# Nanobody substitutions against a Bacillaceae HPr-like protein

The binder covered a patch of the phosphotransferase system HPr-like phosphotransfer protein from Bacillaceae where a largely nonpolar helix lay beside a strand and its adjoining loops.

Target sequence: MKKHMTFTLRNRISAATLMALSHRLKEEKRDVTFTLEQTSINADDTLSLISFFLVAPMNSTISLTCDEEDAEQVLYYVTQTILEENRPMANTSA

Starting nanobody (VHH): QVQLVETGGGLVQPGGSLRLSCTASGFTFSSSFMTWYRQAPGKQRELVAVINSSGSSTNYTDSVRGRFTISRDNTKNMVYLQMNSLKPEDTAVYYCNVFGNKSWGQGTQVTVSS

This is the structural model for those sequences.
Amino acid sequence: MKKHMTFTLRNRISAATLMALSHRLKEEKRDVTFTLEQTSINADDTLSLISFFLVAPMNSTISLTCDEEDAEQVLYYVTQTILEENRPMANTSA
Amino acid sequence: QVQLVETGGGLVQPGGSLRLSCTASGFTFSSSFMTWYRQAPGKQRELVAVINSSGSSTNYTDSVRGRFTISRDNTKNMVYLQMNSLKPEDTAVYYCNVFGNKSWGQGTQVTVSS
């Protein structure tokens, strides 16, 4: 069974971050697909992953699909990599 | 079913220009990222350019950056590759595709003779 998650692309994500994520997911054999509109790419194709995130418009809603059994670990990796770099500015009241 | 027809290839001298066209059907073109790839004899197919669905952002492989321009016309379901300052190293069969799709059209041959 597949699990679907979404996030908003608020900042550019570095090639190094995407390479690290792609390699980690491939090493652990976790099948992850990113989708925007009618375009889907598998995270194990590192070059496509980097190109996808380079041309995706800012503030796009990107969906992520993975196997249900992988969902917690995939969310953790995505949170620690893509979402960490993709955080909006810190609260202005800091 | 995705259908892709590439045209515009030909023989050109180094320094010349060509404009490739791609007619696409069988999918929602205006919601899809589009790509150009090329394959030289004996080499793996390589990504040349990518354009997002609106055409607002593009990216290129380093060897063509500044010489090639990908563009699209969503009213005609067309993708283009303007190739300037062509080099013998650009000789290849050129393919358009929906980004991420694994099925290919026939491609169009570009030959740059030195």

Numbering runs sequentially along each chain rather than by an antibody scheme. Every structure and effect described here came from computational prediction, not measurement.

## F99→L

Grafting F99→L onto the starting design improved its predicted grip. In CDR3, leucine kept phenylalanine's contacts with target T39, I41, S48, S51 and F52, between strand and helix. Binder V50 also reached target S51, and binder K102 formed a salt bridge with target D45. The smaller side chain may have allowed closer seating. This design became the current lead.

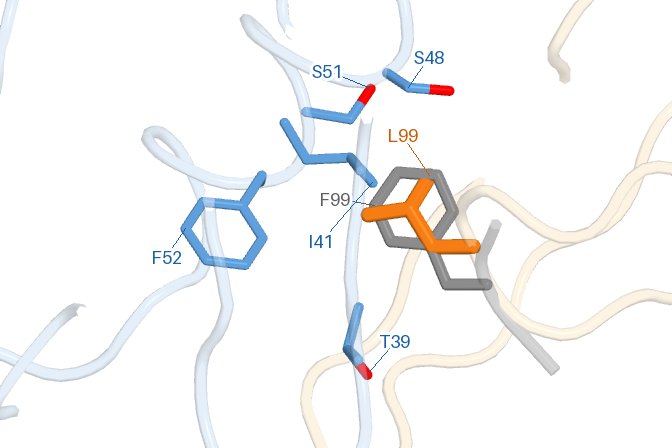
F99→L beside target T39, I41, S48, S51 and F52, with the old side chain gray, the new one orange and target residues blue. Here and below, any dashes link polar atoms that lie close in one sampled model; the text goes by what most predictions agree on, which may be fewer bonds.

## G100→R

The G100→R change seemed to hurt predicted binding badly. The CDR3 glycine had only grazed target S40, I41 and S48, and arginine yielded no reliable pose. Perhaps there was too little room, or the loop needed glycine's flexibility.

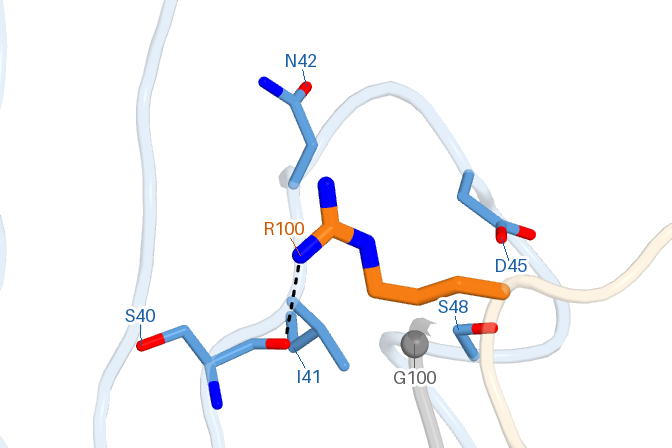
G100→R near target S40, I41, D45 and S48.

## F33→W

Predicted affinity with F33→W fell far below the current lead's. This CDR1 phenylalanine had rested against target L36, T39, F52, V55 and A56, with a backbone hydrogen bond to T39. Tryptophan could not be modelled in a convincing complex, suggesting that its larger ring did not fit.

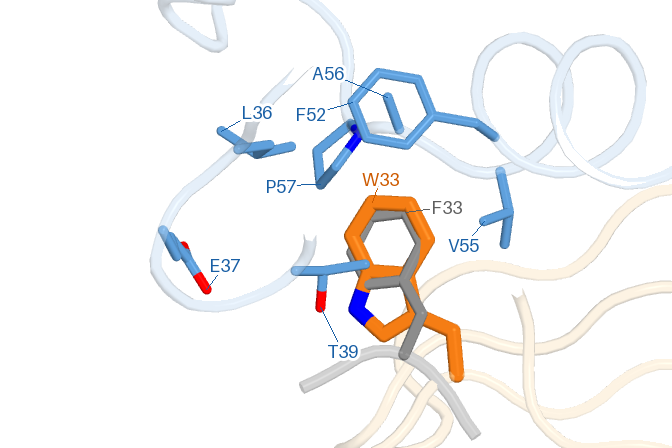
F33→W among target L36, T39, F52, V55 and A56.

## L99→Q

With L99→Q applied, modelled binding was greatly reduced. No dependable pose remained, possibly because a polar amide was costly to bury where leucine had met target I41 and F52.

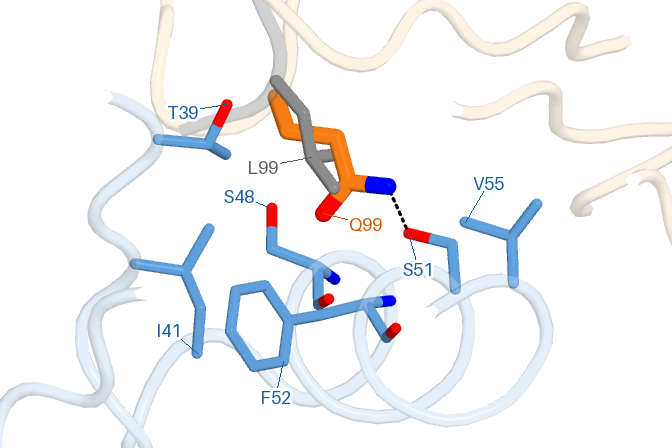
L99→Q beside target T39, I41, S48, S51 and F52.

## S32→T

For S32→T, the predicted binding verdict was favorable. The CDR1 serine had merely brushed target Q38 and T39, whereas threonine packed against Q38, plausibly through its added methyl group. The substitution joined L99 in the current lead.

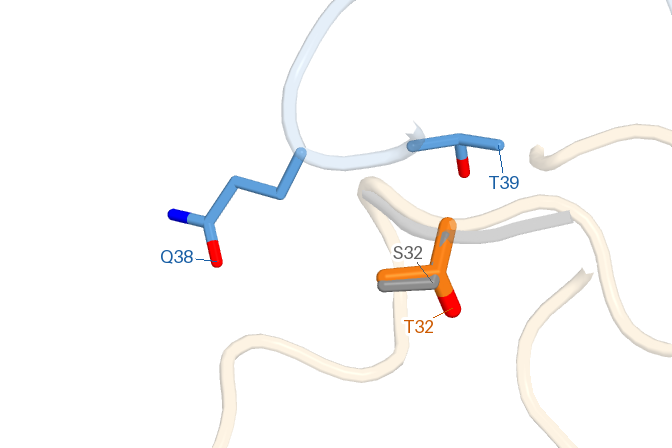
S32→T next to target Q38 and T39.

## T28→D

Against the current lead, T28→D was computed to be about equivalent. Threonine's hydrogen bond from CDR1 to target Q38 gave way to a marginal contact, so that bond apparently contributed little. T28 was kept.

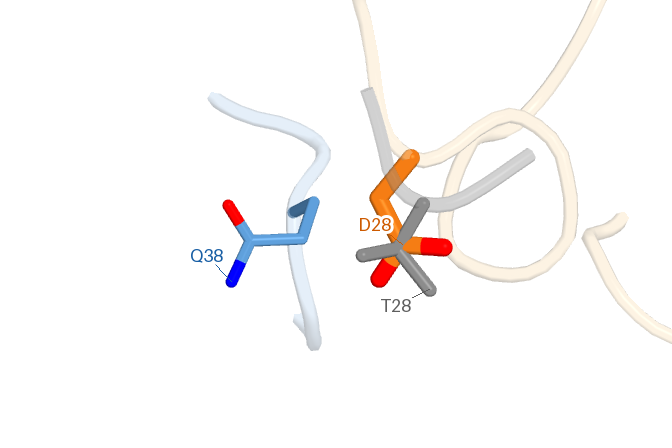
T28→D near target Q38.

## V98→T

Introducing V98→T severely loosened the predicted grip. The CDR3 valine had scarcely met target T39, and threonine made no consistent contact. Binder S31 lost its backbone hydrogen bond to target Q38, and binder T32 and F33 lost packing on target Q38 and A56, respectively. New contacts, including binder Y37 on target L47, did not compensate. Valine may have supported the binding loops from within.

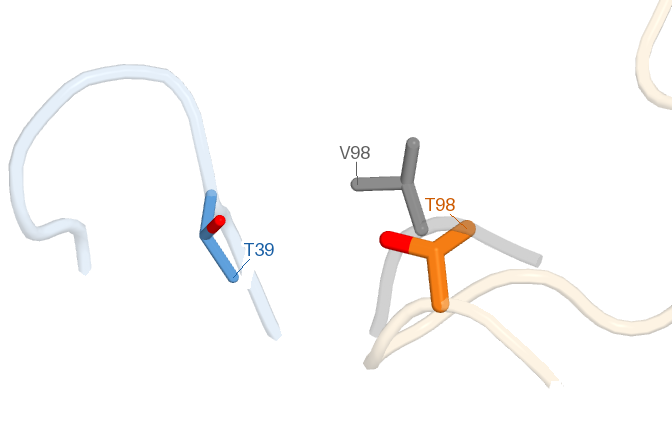
V98→T near target T39.

## F33→L

The F33→L change appeared very damaging to predicted binding. Leucine kept target T39 and V55 and added E37, but lost L36, F52 and A56, while binder V50 left target S51. With the tryptophan result, this suggested a hollow closely matched to phenylalanine.

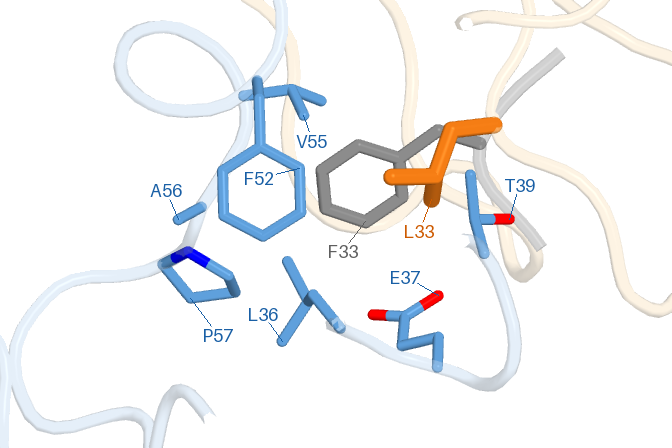
F33→L among target L36, E37, T39, F52, V55 and A56.

## S57→Y

Expected affinity declined with S57→Y. Like serine, this CDR2 tyrosine lay against target V55, but the pose shifted. Binder Y37 and R45 reached target L47, while binder S31 and T32 came away from target Q38. Accommodating the rigid ring may have cost CDR1 those contacts.

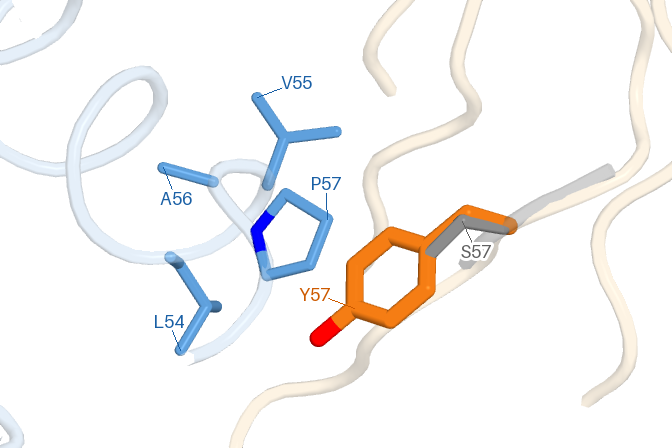
S57→Y near target L54, V55, A56 and P57, with the old binder laid onto the new pose.

## T58→D

With T58→D in place, predicted binding was reduced. Both residues sat in CDR2 at the fringe of target V55, and the contacts offered no explanation for the drop.

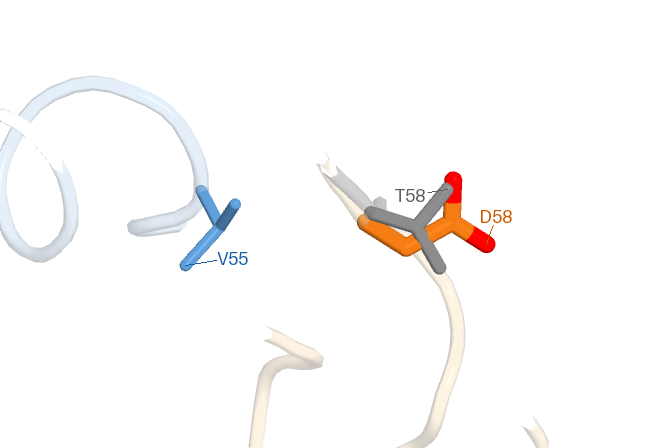
T58→D near target V55.

## L99→I

The computed verdict on L99→I was strongly unfavorable. Isoleucine retained target I41, S48 and S51 but lost T39 and F52. CDR1 also gave up contacts with target Q38 and A56, although binder N59 gained target L54. Because these isomers are similarly hydrophobic, branching next to the backbone was the likely problem.

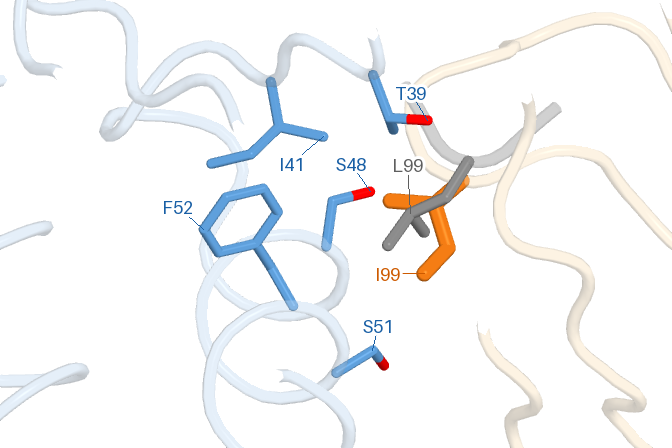
L99→I beside target T39, I41, S48, S51 and F52.

## V50→I

Compared with the current lead, V50→I was predicted to bind far more weakly. Both CDR2 residues packed against target S51 and V55. The unchanged contacts did not explain the loss, though the extra carbon may have crowded the helix.

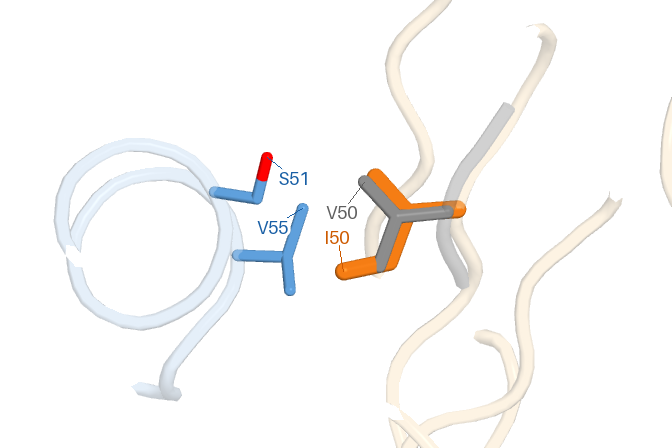
V50→I against target S51 and V55.

## T58→M

Adding T58→M left the predicted grip essentially unchanged. Methionine stayed as peripheral to target V55 as threonine had been, and a new contact between binder N59 and target L54 brought no evident benefit. It was not carried forward.

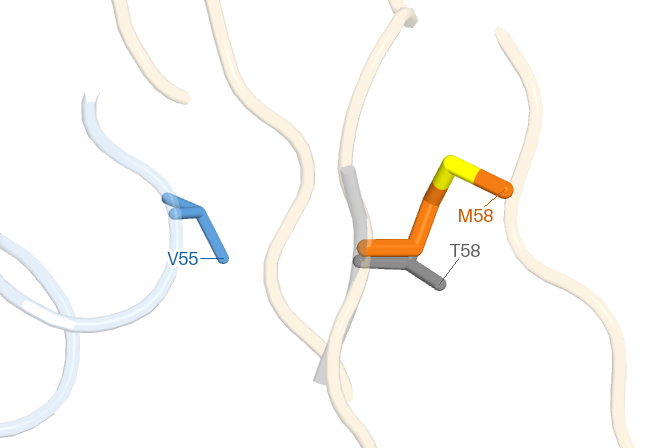
T58→M near target V55.

## L99→N

The L99→N change seemed to hurt modelled binding severely. Leucine's packing between strand and helix gave way to an uncertain pose. Asparagine is shaped much like leucine, so this reinforced the inference that the site needed a nonpolar side chain.

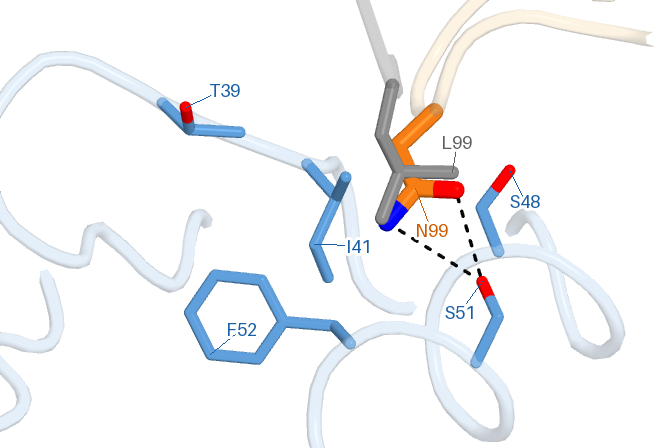
L99→N beside target T39, I41, S48, S51 and F52.

## T58→G

Predicted affinity with T58→G showed no real departure from the current lead. The faint contact with target V55 persisted without a side chain, suggesting that aspartate had introduced a penalty rather than removed something useful. T58 stayed.

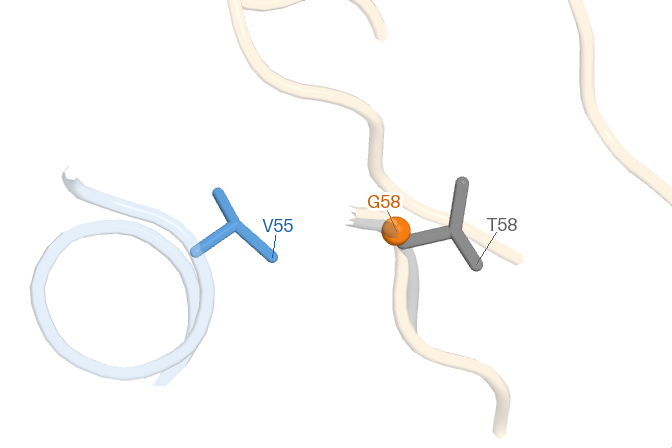
T58→G near target V55.

## S57→T

With S57→T applied, binding was predicted to be maintained. Threonine leaned on target V55 as serine had, its methyl group finding no new partner. The current lead was unchanged.

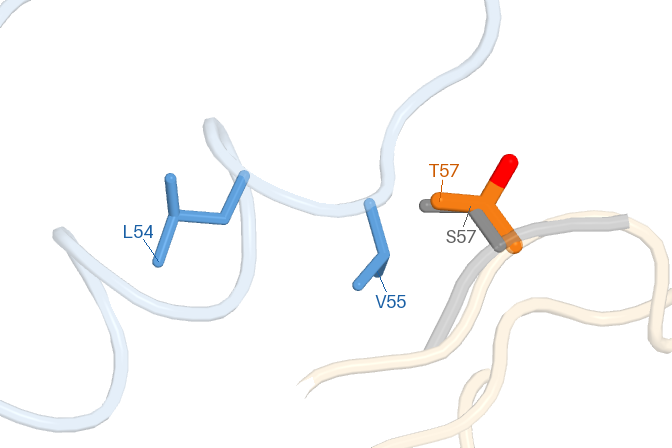
S57→T near target L54 and V55.

## T32→G

For T32→G, the modelled verdict was heavily unfavorable. Threonine's packing on target Q38 disappeared, as did the backbone hydrogen bonds from binder S31 to target Q38 and from binder F33 to target T39. New framework contacts with target L47, S51 and L54 did not offset this. Glycine probably left CDR1 too flexible to hold the strand edge.

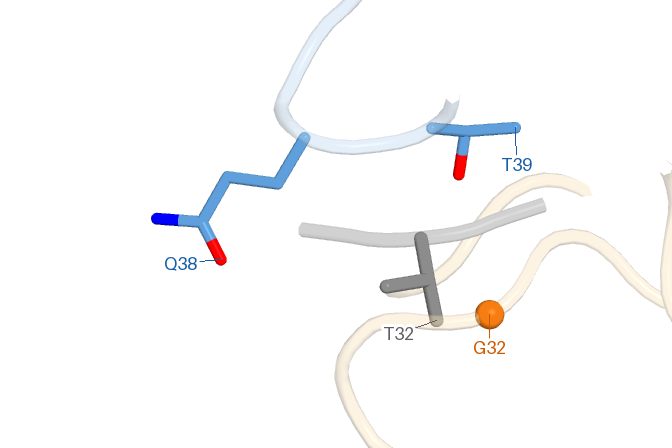
T32→G next to target Q38 and T39.

## S57→R

Against the current lead, S57→R was predicted to be stronger. Arginine kept serine's contact with target V55, hydrogen-bonded to the backbone of target L54 and packed against target R12, while binder N59 met L54. Its long, flexible side chain apparently gained enough to outweigh the nearby positive charge of R12. The substitution was adopted.

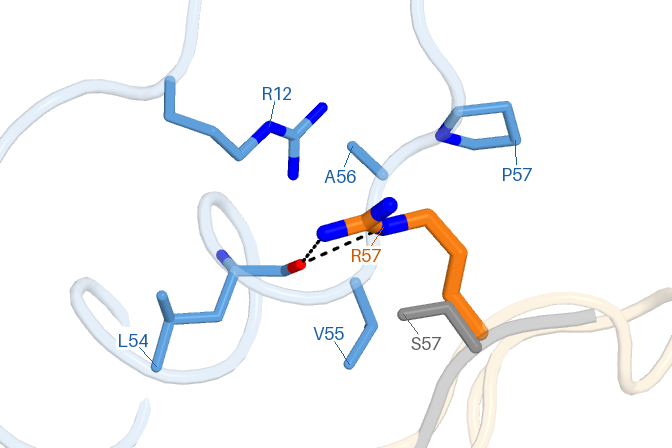
S57→R near target R12, L54, V55, A56 and P57.

## The final design

The best design carried S32→T + S57→R + F99→L. It was predicted to bind far better than the start, with a confidently modelled interface.

Final sequence: QVQLVETGGGLVQPGGSLRLSCTASGFTFSSTFMTWYRQAPGKQRELVAVINSSGSRTNYTDSVRGRFTISRDNTKNMVYLQMNSLKPEDTAVYYCNVLGNKSWGQGTQVTVSS

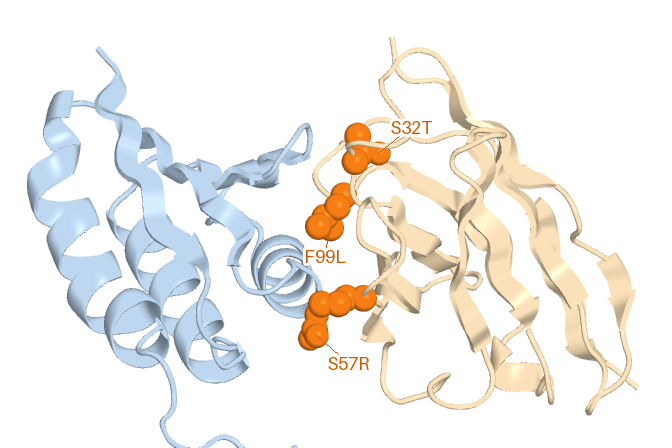
The final complex, with the target pale blue, the binder pale orange and side chains that differ from the start as orange spheres.

## What this target wants

The predictions favored a closely fitted nonpolar core. Binder F33 covered target L36, F52, V55 and A56, L99 sat between target T39, I41 and the helix, and V50 lay against target S51 and V55. Both tryptophan and leucine fared poorly at 33, as did isoleucine at 50. At 99, leucine surpassed phenylalanine, while isoleucine and the polar amides were strongly disfavored.

Around that core, the models favored threonine at binder position 32, with CDR1 backbone hydrogen bonds to target Q38 and T39 intact, and arginine at 57 reaching the backbone of target L54. The final design also kept polar links from binder N52, S53 and K102 to the target's V55 backbone, E37 and D45, though those binder positions were never varied.

Binder positions 28 and 58 looked more tolerant, apart from aspartate at 58. The predictions also argued against glycine at 32, tyrosine at 57, threonine at 98 and arginine at 100, and showed that a residue with little target contact could still matter greatly.